# A nanobody against cytochrome c biogenesis protein CcdA

The target, CcdA (possibly a single domain of it): MSQDFVLILVTASQKSEAEQIGQALVEEKLAACCNIVENISSIFHWKGKICREQECLLLIKSTRGNIDDIITRVKKLHSYEVPEIIALPIIAGSDDYLEWVKNEVC

The starting nanobody: QVQLVESGGGLVQPGRSLRLSCAASGYDIDVSRNAWYRQAPGKQRELVASISPRGGTNYADSVKGRFTISRDNGKNTVYLQMNSLKPEDTAVYYCNVENYDYWGQGTQVTVSS

A model of the two together, with the target as the first chain:
């Protein structure tokens, strides 16, 4: 239960924002690792219209116990009115990697 | 047909301000990222500022704190407020929609004594 591992997805408007968010999460030990995928294509509804833009995606590795703190911290740093912050369970991984994730976060 | 028309350029002295406008027709400006680019003679076109549908903004390091991008959805217009202008800001300024299929014809900004 307390050792449930999560992958948290965050969309950022550009690389510099994604780097700021990822840097803060790792420095504060809320995440063990943040990967940044550049140049994702986003299609979405916003205020009654279909919108399109290129964005960045953060892949954040952490534990279940850190989800609420991560959400709070990302909202504080993020420029969007309603940022995408969602968590997925990591159902399995290599034991030494998951142990490393556990040891690198609060 | 989509058209982007830039205006508000001109000749100004260093330290002064200009506001550029990009009026769009045939397209809603708030459904994609809008950007201002500039191109000085003999140089590559560079991103100056951008604004996303959900409000995120981005600026080139050389203009941070001096330039502000904004939009008025009711007028279907994107703006670039340029304060504390320097000779290095001299360029043709183009507005653009992110997919790069939509560009204006440009407006000249010249900053010189």
């Amino acid at each position: 239960m307390s050792q449930d591992f999560v992958l948290i997805l965050v969309t950022a408007s550009q690389k510099s924002e994604a780097e700021q968010i990822g840097q803060a999460l790792v420095e504060e030990k809320l995440a063990a690792c943040c990967n940044i995928v550049e140049n994702i294509s986003s299609i979405f509804h916003w205020k009654g219209k279909i919108c399109r833009e290129q964005e960045c995606l953060l892949l954040i590795k952490s534990t279940r116990g850190n989800i609420d703190d991560i959400i709070t911290r990302v909202k504080k740093l993020h420029s969007y009115e309603v940022p995408e912050i969602i968590a997925l369970p990591i159902i399995a991984g290599s034991d030494d990697y998951l142990e490393w994730v556990k040891n690198e976060v609060c | 047909q989509v058209q982007l028309v830039e205006s508000g350029g001109g000749l100004v002295q260093p330290g002064r301000s200009l506001r550029l406008s990009c009026a769009a027709s045939g397209y809603d400006i708030d459904v994609s990222r809008n950007a201002w680019y500039r191109q000085a003679p003999g140089k590559q076109r560079e991103l100056v500022a951008s604004i996303s549908p959900r409000g995120g903004t981005n600026y080139a390091d050389s203009v941070k704190g001096r330039f502000t991008i904004s939009r008025d959805n009711g007028k279907n217009t994107v703006y670039l407020q340029m304060n504390s202008l320097k000779p290095e800001d001299t360029a043709v300024y183009y507005c653009n929609v992110e997919n790069y299929d939509y560009w204006g014809q440009g407006t000249q900004v010249t900053v010189s004594s």

The site spans the target's strand residues 41–55, with S13, Q14, S16, S79 and Y80 nearby. Numbering runs sequentially along each chain, not by an antibody scheme. All structures and outcomes here come from computation and interface scores, not from experiment.

Each mutant is built on and compared with the template, the best design so far. At first this is the starting nanobody, which has no reliable modelled placement on the target. Substitutions are always in the binder.

## The CDR1 and CDR2 loops

Problem 1. What does S32G do in CDR1?

Solution. The mutant ranks about level with the template and is set aside. Neither serine nor the more flexible glycine gives a dependable pose, so there are no contacts to compare.

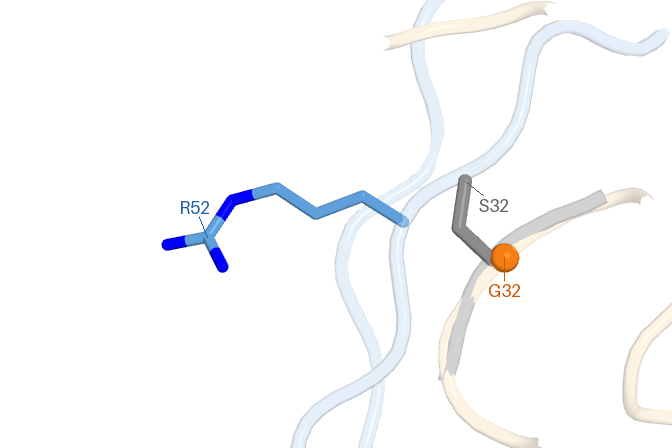
S32G near target R52, with the old side chain gray, the new one orange and target residues blue. Dashes in these pictures mark polar contacts in a single prediction; the text counts only contacts that most of the models share.

Problem 2. How does V31T+S52D+P53S, spanning CDR1 and CDR2, compare?

Solution. The score is essentially unchanged, and the template stays. All three side chains become more polar, but the binder's placement remains uncertain.

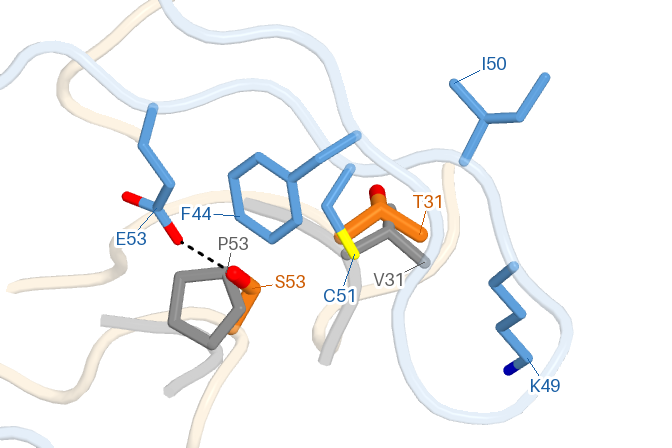
P53S and V31T with target F44, K49, I50, C51 and E53.

Problem 3. What about V31T alone?

Solution. It too roughly ties and is not kept. T31 is now modelled against target K49 and C51, with a backbone-to-backbone hydrogen bond to target R52, but these contacts bring no clear advantage.

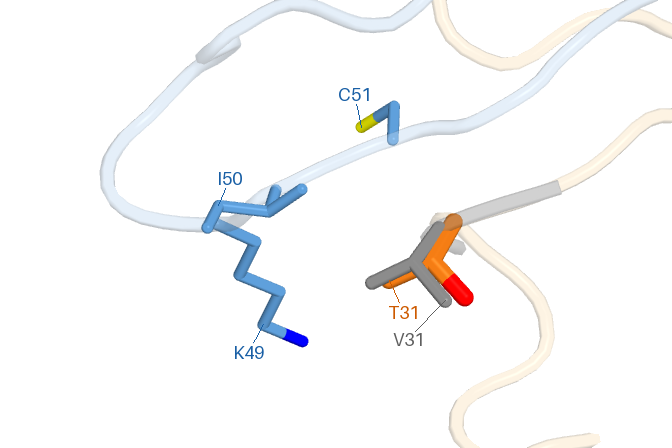
V31T with target K49, I50 and C51.

## The loops around target E53

Problem 4. How does S52D+G56A in CDR2 fare together with N99W in CDR3?

Solution. S52D+G56A+N99W is superior by the score and becomes the template. Where the pose was uncertain, W99 now lies across target S41, R52, E53 and Q54, and A56 meets target Y80. D52 rests against target E53 despite their shared negative charge. Tryptophan's broad ring plausibly suits this stretch of strand, but no substitution can be credited separately.

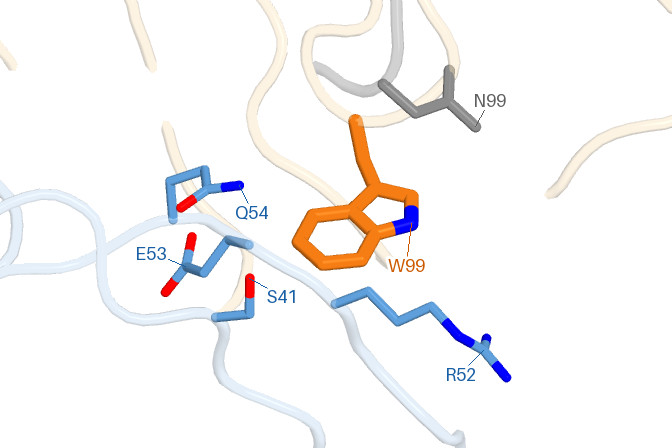
N99W with target S41, R52, E53 and Q54.

Problem 5. What does P53S do on this template?

Solution. It ranks better and is carried forward. P53 touched target F44 and C51, with a backbone hydrogen bond to target W46. S53 keeps the C51 contact and bonds to target E53 through both backbone and side chain. Serine offers an amide NH and a hydroxyl that proline lacks, which probably suits the glutamate.

Elsewhere, binder R33 gains hydrogen bonds to target S13 and E53, and binder D52 gains one to S13. Target E53 loses its packing with D52 and its salt bridge with binder R54.

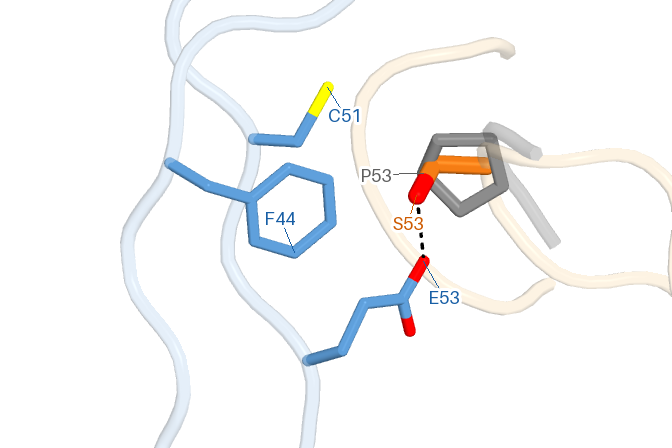
P53S with target F44, C51 and E53.

Problem 6. Where does V31T+T57I+N58Y rank?

Solution. It ranks better, so all three substitutions join the template. T31 repeats valine's contacts with target K49, C51 and R52. I57, like threonine, only grazes target Q14. Y58 still lies against Q14 but lacks asparagine's hydrogen bond to it. These contacts do not explain the gain.

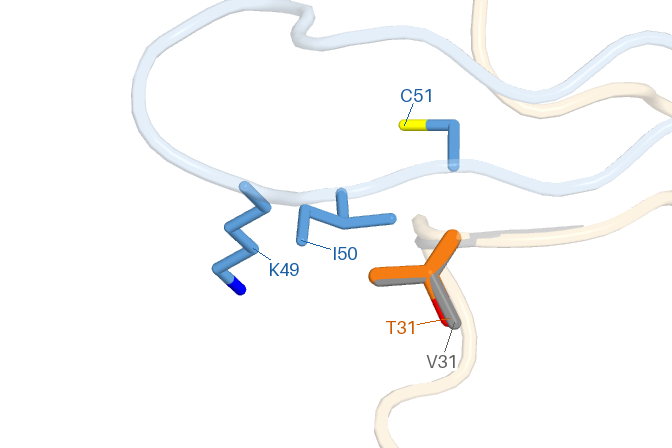
V31T with target K49, I50 and C51.

Problem 7. What follows from S32N+S53D+R54H?

Solution. The mutant is far inferior by the score and is dropped. N32 only brushes target R52, whose backbone S32 had bonded. D53 touches target F44 and C51, but trades serine's hydrogen bonds to target E53 for a like charge beside it. H54 retains contact with target F44, W46 and Y80 while losing arginine's salt bridge to target E55.

Binder R33 swaps its backbone bond to target E53 for a salt bridge, and binder D52 loses its bond to target Y80. Worse charge matching is a plausible cause, though the substitutions are not separated.

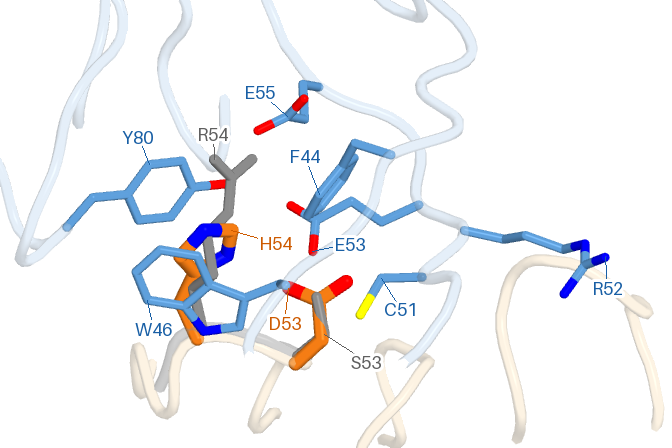
R54H and S53D with target F44, W46, C51, R52, E53, E55 and Y80.

## The flanks of the interface

Problem 8. What is the effect of N34T in CDR1?

Solution. By the score it is superior, and T34 enters the template. Neither residue holds a lasting contact with the target, so any benefit is presumably indirect, perhaps through the loop's shape.

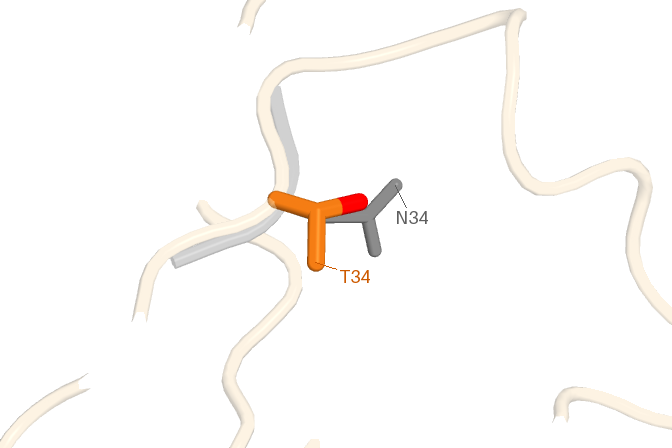
N34T, with no target residue close enough to be drawn.

Problem 9. How does T31F compare?

Solution. It ranks worse, and T31 stays. Phenylalanine keeps the contact with target K49 and the backbone bond to target R52, but leaves target C51. The salt bridge from binder D28 to target K49 also goes, as does binder W99's contact with target I43. The ring may be too bulky for a place that accepts valine and threonine.

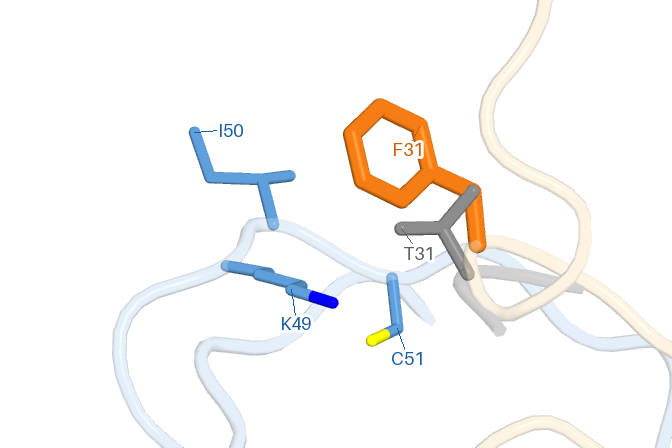
T31F with target K49, I50 and C51.

Problem 10. What happens with Y100F in CDR3?

Solution. The ranking hardly moves, and Y100 remains. Tyrosine hydrogen-bonds to target R52, whereas phenylalanine simply rests against it. The hydroxyl appears dispensable.

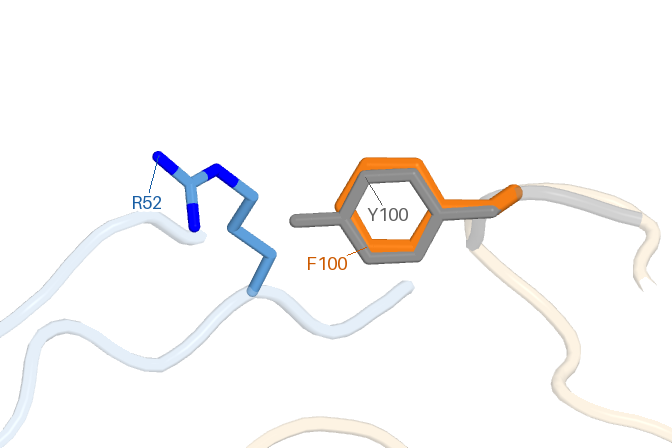
Y100F with target R52.

## The core of the interface

Problem 11. How does R54D fare in CDR2?

Solution. It ranks far worse and is discarded. R54 reaches along target F44, W46 and Y80 and forms a salt bridge with target E55. The short, acidic D54 keeps only W46 and Y80. Binder R33 and D52 also lose hydrogen bonds to target S13, and D52 loses its bond to target Y80. As H54 also suggested, aromatic rings beside a glutamate seem to call for a long, positive side chain.

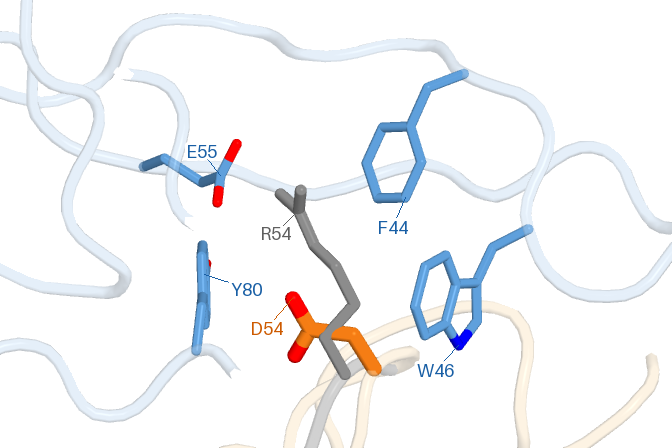
R54D with target F44, W46, E55 and Y80.

Problem 12. What does D30P+R33L+I57V do?

Solution. This mutant is far inferior, leaving the template unchanged. P30 touches target K49 but cannot form aspartate's salt bridge with it. L33 keeps the backbone bond to target E53 while losing arginine's bonds to target S13 and Q54. V57 gives up a faint contact with target Q14. Several polar links vanish together, so this mutant alone cannot apportion the loss.

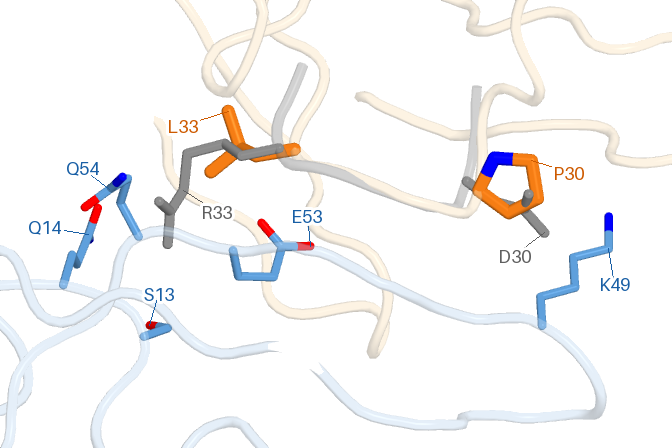
R33L and D30P with target S13, Q14, K49, E53 and Q54.

Problem 13. Where does R33S stand?

Solution. It is far inferior by the score, so R33 stays. Arginine hydrogen-bonds to the side chain of target S13 and the backbones of target S13 and Q54. Serine keeps only its own backbone bond to target E53, and binder D52 loses its bond to target S13. Though polar, serine is probably too short to reach these partners.

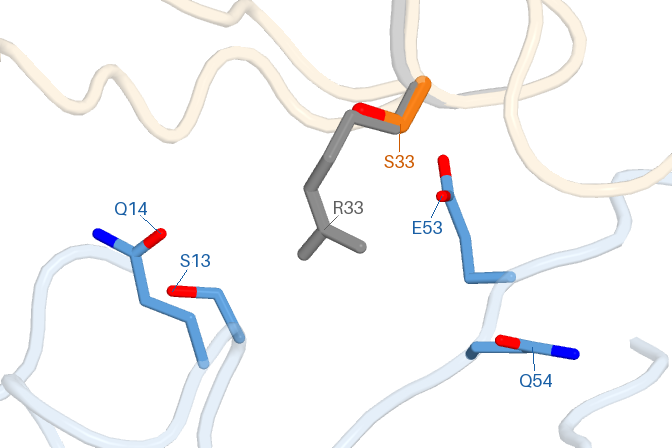
R33S with target S13, Q14, E53 and Q54.

Problem 14. And R33L alone?

Solution. This also ranks far worse and is not adopted. The same hydrogen bonds disappear, and binder T31 slips off target C51. R33L thus suffices for a large drop without D30P or I57V. Since neither a small polar nor a hydrophobic residue serves, arginine's combination of reach, charge and hydrogen-bond donors seems to matter.

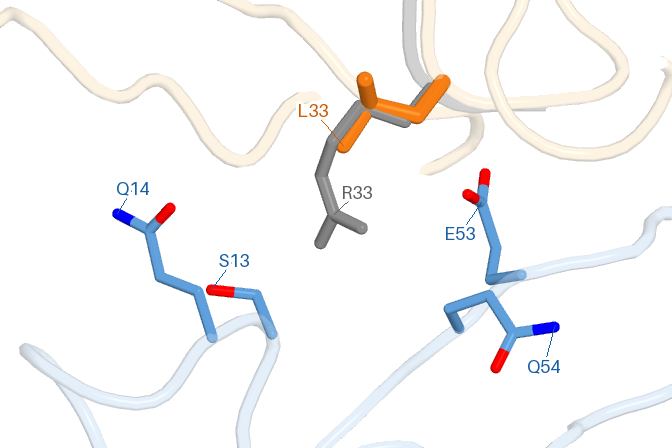
R33L with target S13, Q14, E53 and Q54.

Problem 15. What comes of S53I?

Solution. The mutant ranks far worse, and S53 is retained. Isoleucine touches more of the target, namely F44, W46, C51 and E53, and keeps the backbone bond to E53. It lacks serine's side-chain bond to that glutamate, however, as did proline and aspartate. A small hydrogen-bond donor appears to be worth more here than extra packing.

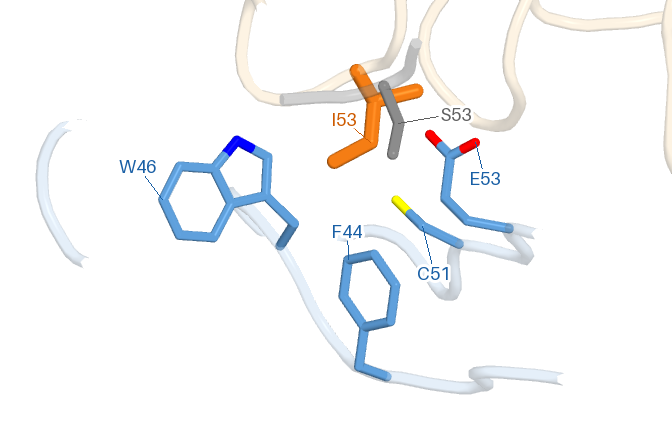
S53I with target F44, W46, C51 and E53.

Problem 16. How does D28L+D52R+Y100H, with one substitution in each CDR, compare?

Solution. It is far inferior by the score and is set aside. In the template, D28 forms a salt bridge with target K49, D52 hydrogen-bonds to target S13 and Y80, and Y100 bonds to target R52. The mutant has no reliable pose at all. Arginine at 52 might seem to suit target E53 and E55, but its own effect cannot be separated from the others.

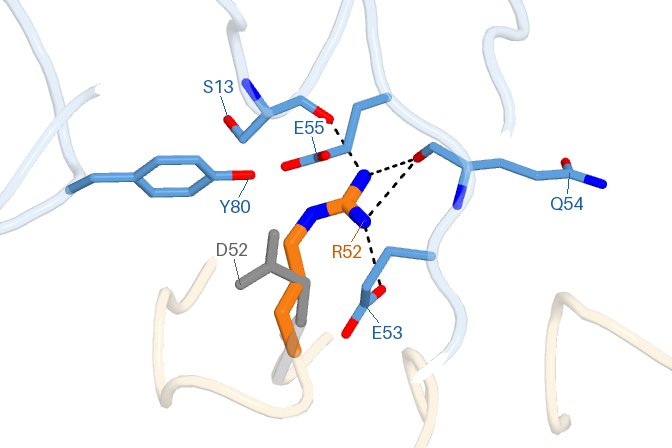
D52R with target S13, E53, Q54, E55 and Y80.

## The whole interface

The best design carries V31T+N34T+S52D+P53S+G56A+T57I+N58Y+N99W. It ranks far better than the start, and its interface is predicted with confidence.

Its sequence: QVQLVESGGGLVQPGRSLRLSCAASGYDIDTSRTAWYRQAPGKQRELVASIDSRGAIYYADSVKGRFTISRDNGKNTVYLQMNSLKPEDTAVYYCNVEWYDYWGQGTQVTVSS

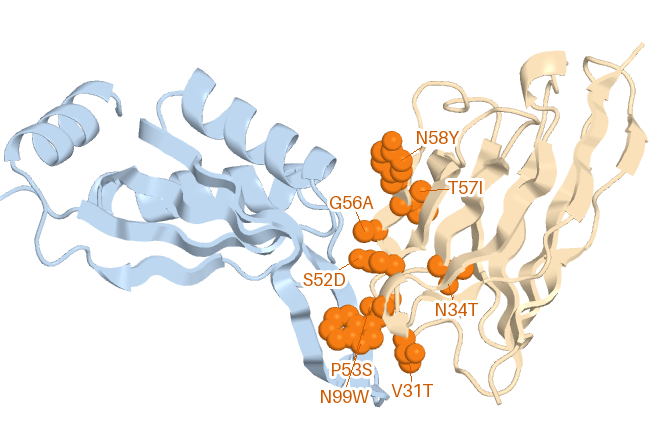
The final complex, with the target pale blue, the binder pale orange and side chains that differ from the start as orange spheres.

The predictions most clearly favor three binder residues: arginine at 33, reaching target S13 and Q54; serine at 53, bonding to target E53; and arginine at 54, lying along target F44, W46 and Y80 to pair with E55. They also favor threonine over asparagine at 34, and a compact side chain at 31, whose backbone pairs with target R52. Tyrosine and phenylalanine serve about equally at 100.

Other modelled contacts were never isolated: binder D28 and D30 pair with target K49, D52 bonds to target S13 and Y80, and W99 covers the neighboring strands.

For predicted binding, avoid an aromatic ring at 31, short or nonpolar replacements at 33, proline or hydrophobic bulk at 53, and an acid at 54.